Mutating a minibinder against a HEPN AbiU2-like protein

The surface this binder covers is built mostly from helices, with loops alongside, and it mixes aromatic and aliphatic side chains with polar ones. It belongs to a HEPN AbiU2-like domain-containing protein from Enterobacterales. The binder is a helical miniprotein of 63 residues.

Target sequence: MDASYIRSIENTMMCLATFSRSINSFYALSDNLQYLDYGTGNLVPYQNICNALISDAAINWCKVFGSNNESTHWKYSIDDHEDFRSILFDEIGLTNAEFTAYWKKMTDFRSNIIAHFNYDFFLEGSTPEFDTAIAAACSAHKYLRKHLPAGVNYTGPTDLKVYGQDVGRAVLNKIIL

Starting binder sequence: NHQKKIEYFMQLFLAYILAGNGEYEEAEKLAEETLKDIRDEPEKDPVADQMAQQALAYVRSLM

Backbone model:
């Protein structure tokens, strides 16, 4: 078994886990901002934290699903690309064309929140649905776990969605309670 | 819900950036439209409302 291939799988799995933590931390914080007001009414610092979490989620999702230039792209960690694509599209309920459109929306979002602020980009309908990103990440994570090379001892999360939700709850418990 | 909340957070963030670049009228328009959209939601979100009001007040303070 190629050590480079095992490292690629580990790095892809790390990006997926990071994505899951960031998006679920965003959900936990953004749903509960009213409890973090501290009596001042100034929510700007918490808005900044939430925007950083969304930015990090978009970055890490795009490290796996974005450009072929990313060494963490799923295609370097999965042998049978057509088998994975078939399972992915079936699990998220999108055709190839629909996923390509979503992919472009996410990669454009990542580019516009990190490198450039394009006023026209943030007008109507520019923000992607991150629930679709979560579904794609969960599908890739499950596929990678199922196809780990023989002899690899995987000790990471068994369910990426549950893992991220547990992290979000842990964040809330430390801030609110 | 979360998609809308993400959208509003990003719009208000952009309003602060536009104001920081001296584009005050564009920043004000964006913050006003965001506040209107938040208030038009079937389910009210007082936190989002407060965030939009703070952004609008900040932009207007620079004009």
């Amino acid at each position: 078994m190629d050590a480079s291939y095992i490292r690629s799988i580990e790095n892809t799995m790390m990006c997926l886990a990071t994505f899951s933590r960031s998006i679920n931390s965003f959900y936990a914080l953004s749903d509960n901002l009213q409890y973090l007001d501290y009596g001042t009414g100034n929510l700007v610092p918490y808005q900044n934290i939430c925007n950083a979490l969304i930015s990090d989620a978009a970055i890490n999702w795009c490290k796996v699903f974005g450009s072929n230039n990313e060494s963490t792209h799923w295609k370097y960690s999965i042998d049978d690309h057509e088998d994975f694509r078939s399972i992915l599209f079936d699990e998220i309920g999108l055709t190839n064309a629909e996923f390509t459109a979503y992919w472009k929306k996410m990669t454009d979002f990542r580019s516009n929140i990190i490198a450039h602020f394009n006023y026209d980009f943030f007008l109507e309908g520019s923000t992607p649905e991150f629930d679709t990103a979560i579904a794609a990440a969960c599908s890739a994570h499950k596929y990678l776990r199922k196809h780990l090379p023989a002899g690899v001892n995987y000790t990471g999360p068994t369910d990426l969605k549950v893992y991220g939700q547990d992290v979000g709850r842990a964040v809330l418990n430390k801030i609110i309670l | 819900n979360h998609q809308k909340k993400i959208e509003y957070f990003m719009q208000l963030f952009l309003a602060y950036i536009l104001a920081g670049n001296g584009e005050y009228e564009e920043a004000e328009k964006l913050a006003e439209e965001t506040l209107k959209d938040i208030r038009d939601e079937p389910e009210k979100d007082p936190v989002a409302d407060q965030m939009a009001q703070q952004a609008l007040a900040y932009v207007r303070s620079l004009m």

All structures and binding outcomes here are predictions about the interface, and none has been checked by experiment. Each variant is made from, and compared with, the best design so far, called the parent. The first parent is the starting binder, which cannot be placed on the target with confidence.

1. What do F13->I and Y16->L do together in the binder's first helix? Computed binding goes down. Both mutations trade an aromatic ring for a branched aliphatic side chain, but neither design has a reliable pose from which to read a cause. The parent stays.

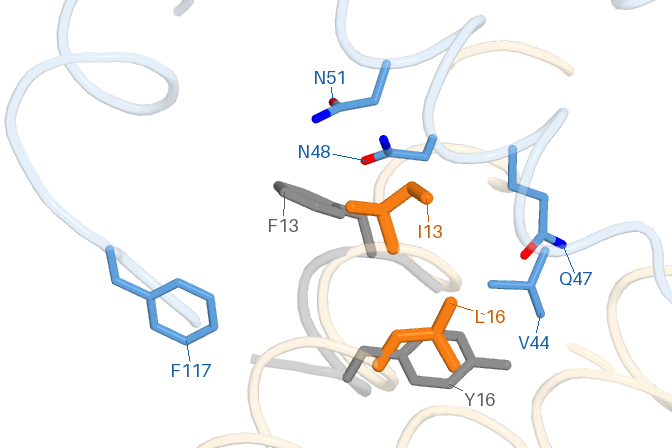
Binder mutations F13->I and Y16->L, with old side chains in gray, new ones in orange, and target V44, Q47, N48, N51 and F117 in blue. Dashes in these pictures mark polar contacts in a single prediction; the text follows the consensus of the predictions, so the two can differ.

2. How does Q3->D fare near the start of that helix? It lowers computed binding and is dropped. A neutral amide becomes a shorter, negatively charged side chain, though with the pose still uncertain, no particular contact can be blamed.

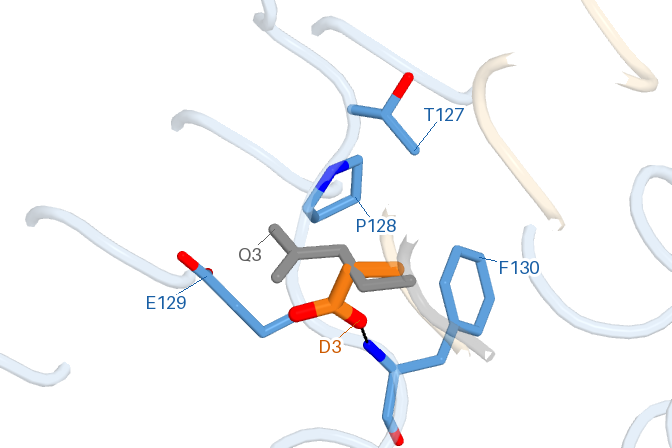
Binder Q3->D with target T127, P128, E129 and F130.

3. What about I17->F, toward the other end of helix 1? Computed binding stays about level. The new ring rests against target F117, but this aromatic pairing brings no clear advantage, so the binder keeps I17.

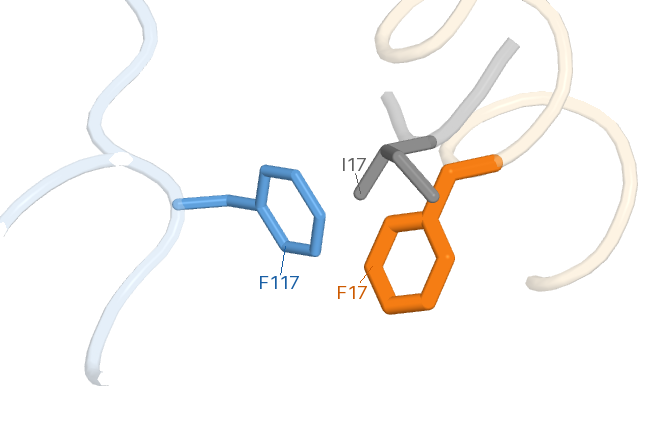
Binder I17->F with target F117.

4. What happens when I6->V and E7->D shorten two neighbors in helix 1? Computed binding falls. Each side chain keeps its character and loses a carbon. Neither design docks convincingly, so the loss is unexplained, and the parent stands.

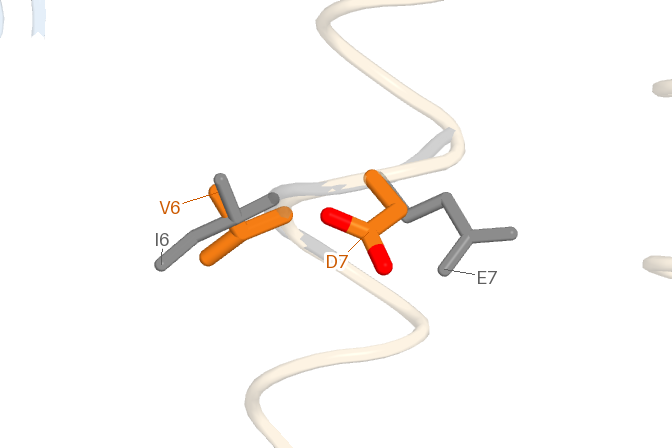
Binder I6->V and E7->D, with the old binder laid onto the new pose and no target residue near enough to draw.

5. What comes of two glutamines in helix 1, E7->Q and L14->Q? Computed binding goes up sharply, and the binder now has a well-defined pose. Its Q7 hydrogen bonds to the backbone of target F122 and lies against T127, while its Q14 packs against target F117 and bonds to that residue's backbone. Glutamine can donate a hydrogen bond, unlike leucine or charged glutamate, which may be why it suits this target loop. The credit belongs to the pair, and both are carried forward.

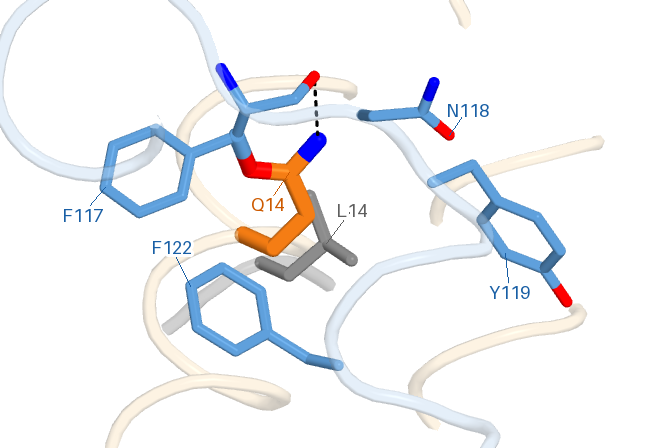
Binder L14->Q with target F117, N118, Y119 and F122.

6. How does the new parent respond to F13->Q, also in helix 1? Computed binding rises. The phenylalanine touches target N51 and F117, whereas the glutamine in this variant touches only N51. An amide is plausibly a better neighbor for that polar asparagine than a hydrophobic ring is. This variant becomes the parent.

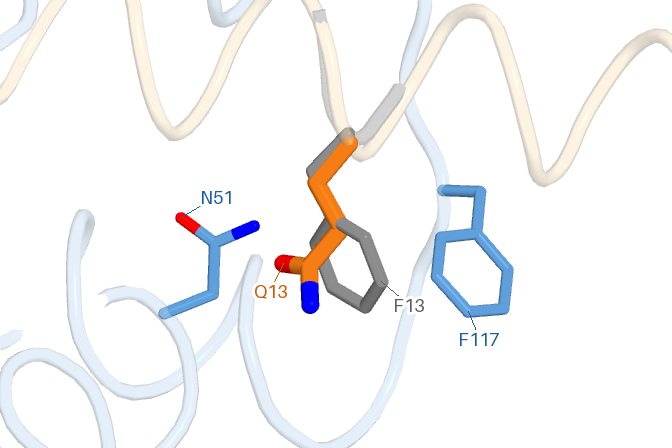
Binder F13->Q with target N51 and F117.

7. What if H2->Y and I6->Y put two tyrosines early in helix 1? Computed binding drops steeply, and the pose is no longer reliable. In the parent, H2 lies against target Y27 and hydrogen bonds to D31, while binder I6 nestles among target F26, I54, T127 and F130. The larger rings may disrupt the bond or crowd the mostly hydrophobic pocket, but their effects cannot be separated.

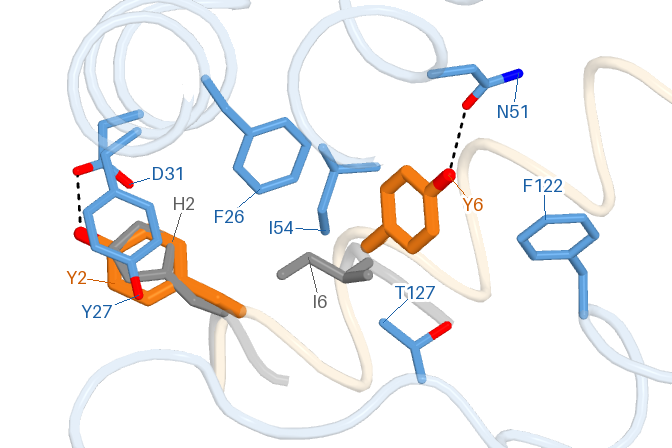
Binder H2->Y and I6->Y with target residues including F26, Y27, D31, I54 and T127.

8. Does swapping amide for acid with Q3->E matter? Yes, computed binding goes down a long way. Binder Q3 hydrogen bonds to the backbone of target T127 and lies along T127, P128 and E129. The glutamate bonds to the backbone of target E129 instead, close to that residue's own negative charge. Repulsion probably contributes. Contacts shift elsewhere too: despite a few gains, binder F9 loses its hold on target F26 and S30.

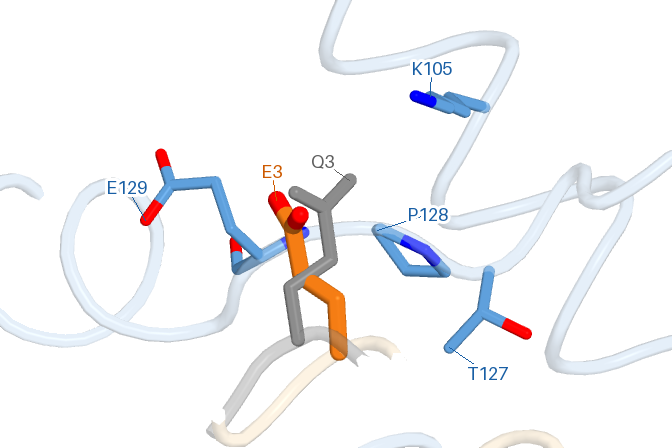
Binder Q3->E with target K105, T127, P128 and E129.

9. What is the effect of L12->A in the middle of helix 1? It brings a large fall in computed binding. Both side chains only graze target Q47, and the variant even gains contacts elsewhere, so the interface does not explain the result. The leucine may help support the binder's own fold, and it stays.

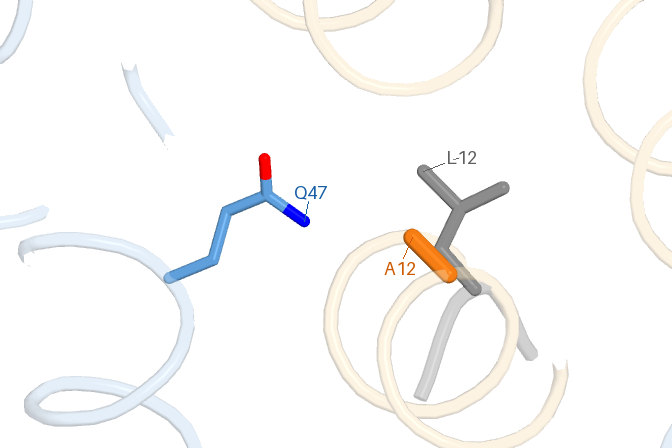
Binder L12->A with target Q47.

10. How does Q3->F do alongside K29->N in helix 2? Computed binding is much lower. The phenylalanine still covers target T127, P128 and E129, but it cannot make glutamine's hydrogen bond to the T127 backbone. Binder position 29 also loses a faint contact with target Y119. The missing bond is the likelier cause, though this pair does not isolate it.

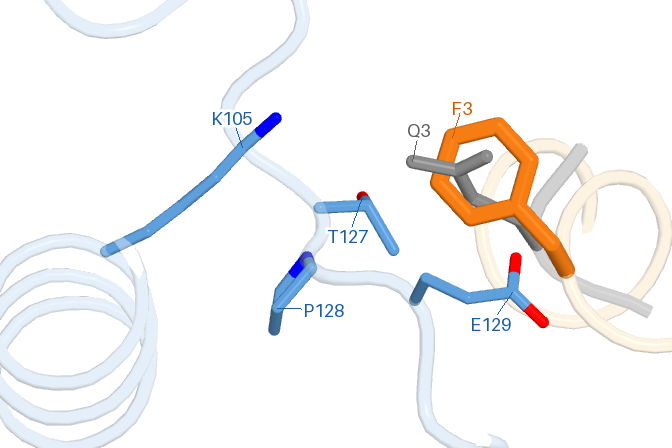
Binder Q3->F with target K105, T127, P128 and E129.

11. What does reversing a charge with K29->E do? Computed binding hardly moves. Lysine and glutamate each just brush target Y119, which suggests that charge matters little at this edge of the interface. The parent keeps K29.

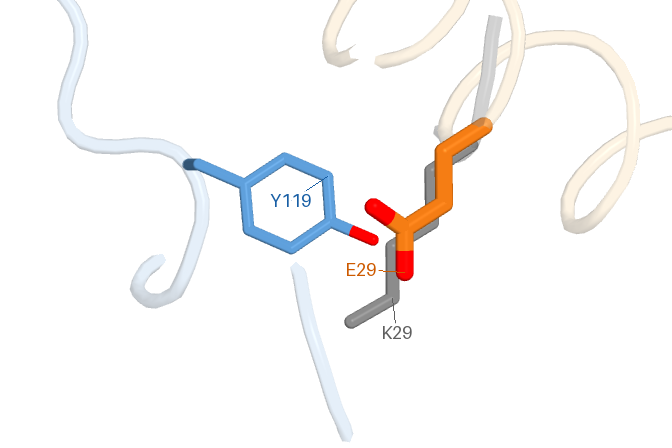
Binder K29->E with target Y119.

12. How does a bigger ring, F9->W, fare in helix 1? Computed binding goes down heavily. Binder F9 sits among target helix residues F26, S30, L33, Q47, C50, N51 and I54. Tryptophan keeps most of these neighbors but loses N51 and I54, and new contacts elsewhere do not make up for the change. The site appears to fit the shape of phenylalanine better.

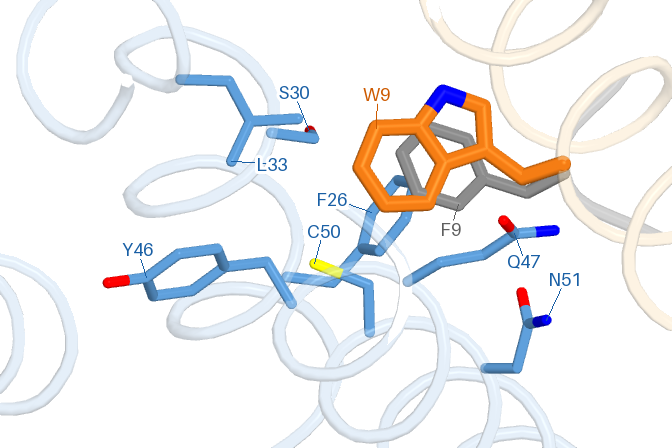
Binder F9->W with target F26, S30, L33, Y46, Q47, C50 and N51.

13. What follows from Q7->R together with Q14->L? Computed binding declines. Arginine touches target T127 just as glutamine does, while the restored leucine keeps target F117 but exchanges F122 for Y119. These modest shifts do not show which mutation is responsible, and both glutamines remain.

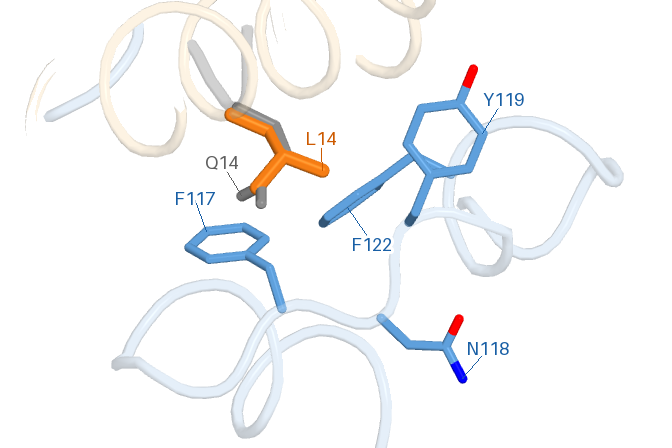
Binder Q14->L with target F117, N118, Y119 and F122.

14. Does an aromatic ring in helix 2, K29->Y, change anything? Computed binding is essentially unchanged. The tyrosine settles against target Y119 and L123, where lysine only skims Y119. Added contact at this edge earns no clear benefit, so the mutation is left behind.

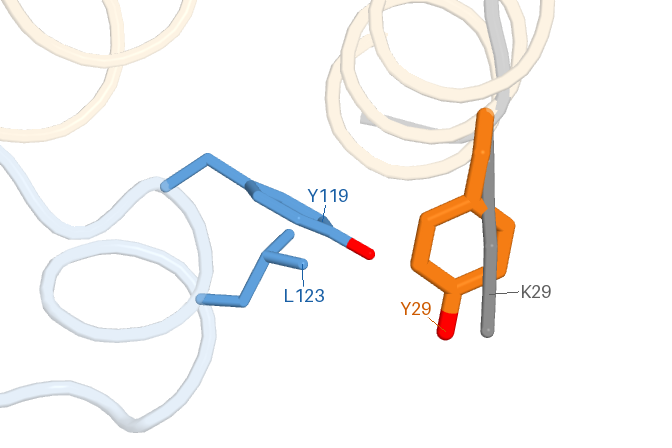
Binder K29->Y with target Y119 and L123.

15. And Q11->M, back in helix 1? Computed binding holds steady. Either side chain leans on target F122, suggesting that a long, flexible residue serves here whether polar or not. Binder K5 loses contact with target F26 at no evident cost, and the parent is retained.

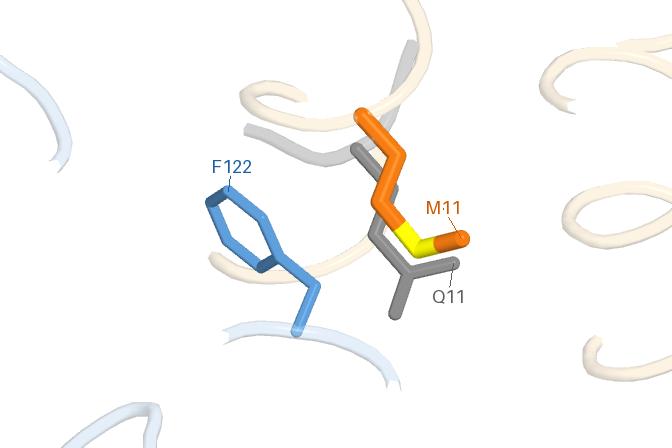
Binder Q11->M with target F122.

16. Where does Y16->N leave the design? Computed binding goes down. Tyrosine lightly touches target V44 and Q47, and the smaller asparagine just reaches Q47. Elsewhere, binder L18 gains target Y119 and binder K5 loses target F26. These small changes offer no firm explanation, and the tyrosine stays.

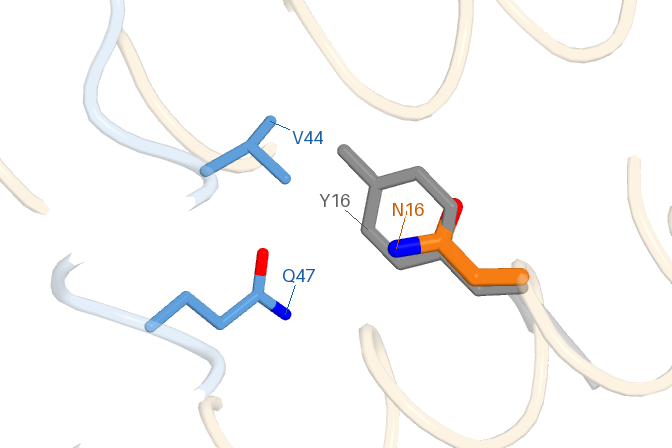
Binder Y16->N with target V44 and Q47.

17. What does V47->A do in helix 3? It raises computed binding. Valine contacts target L33 and Q34, while alanine keeps only L33, and binder K5 again parts from target F26. The smaller side chain may let the helix sit more comfortably, or alanine's preference for helices may steady it. The mutation joins the parent.

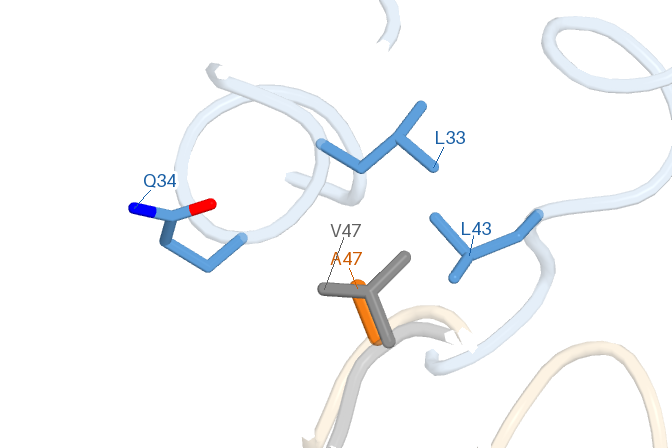
Binder V47->A with target L33, Q34 and L43.

18. How does Y16->H compare with this parent? Computed binding is about the same, so tyrosine remains. Histidine makes only a glancing contact with target Q47, much as asparagine does. Since histidine is tolerated and asparagine is not, a ring may be useful here for reasons the target contacts do not reveal.

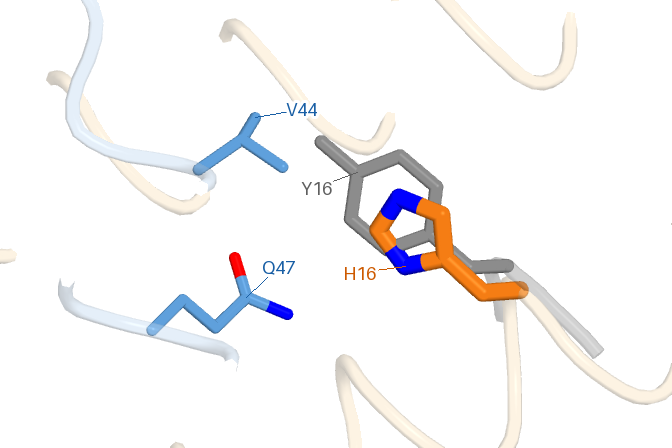
Binder Y16->H with target V44 and Q47.

19. What about a longer side chain in helix 3, A48->M? Computed binding goes up, and the mutation is kept. Alanine has no consistent contact with the target, and methionine only just reaches target L33. That seems too little to explain the gain, so better packing within the binder may contribute.

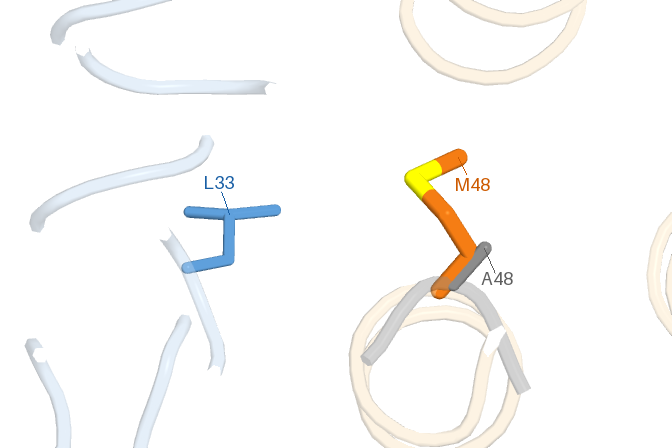
Binder A48->M with target L33.

The best design overall is variant 19, which carries E7->Q, F13->Q, L14->Q, V47->A and A48->M. Its computed binding is far above that of the start, and its interface is predicted with confidence.

Final binder sequence: NHQKKIQYFMQLQQAYILAGNGEYEEAEKLAEETLKDIRDEPEKDPAMDQMAQQALAYVRSLM

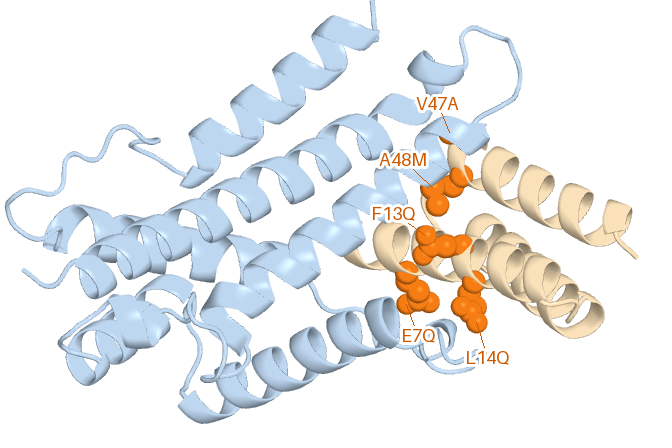
The final complex, with the target in pale blue, the binder in pale orange, and side chains that differ from the start as orange spheres.

So what does this target want from a binder? The predictions favor a first helix with a closely fitted hydrophobic center. Binder I6 and F9 share target F26 and I54, while binder M10, never varied here, reaches target I54, F109, I113, F117 and F122. Around that center they favor polar side chains: binder H2 and K5 pair with target D31, binder Q3 and Q14 bond to the target backbone at T127 and F117, and binder Q7 and Q13 lie against target T127 and N51.

In helix 3, the predictions favor a small alanine at 47 and methionine at 48, both near target L33, while binder Q50 and Q54 hydrogen bond along target G41 to L43. They also favor keeping binder L12 and a ring at 16, although both make little contact. Binder positions 11 and 29 tolerate the single mutations tried. The changes to avoid, on these predictions, are an acid at binder position 3, tryptophan at 9, alanine at 12, asparagine at 16, and tyrosines at 2 and 6 together.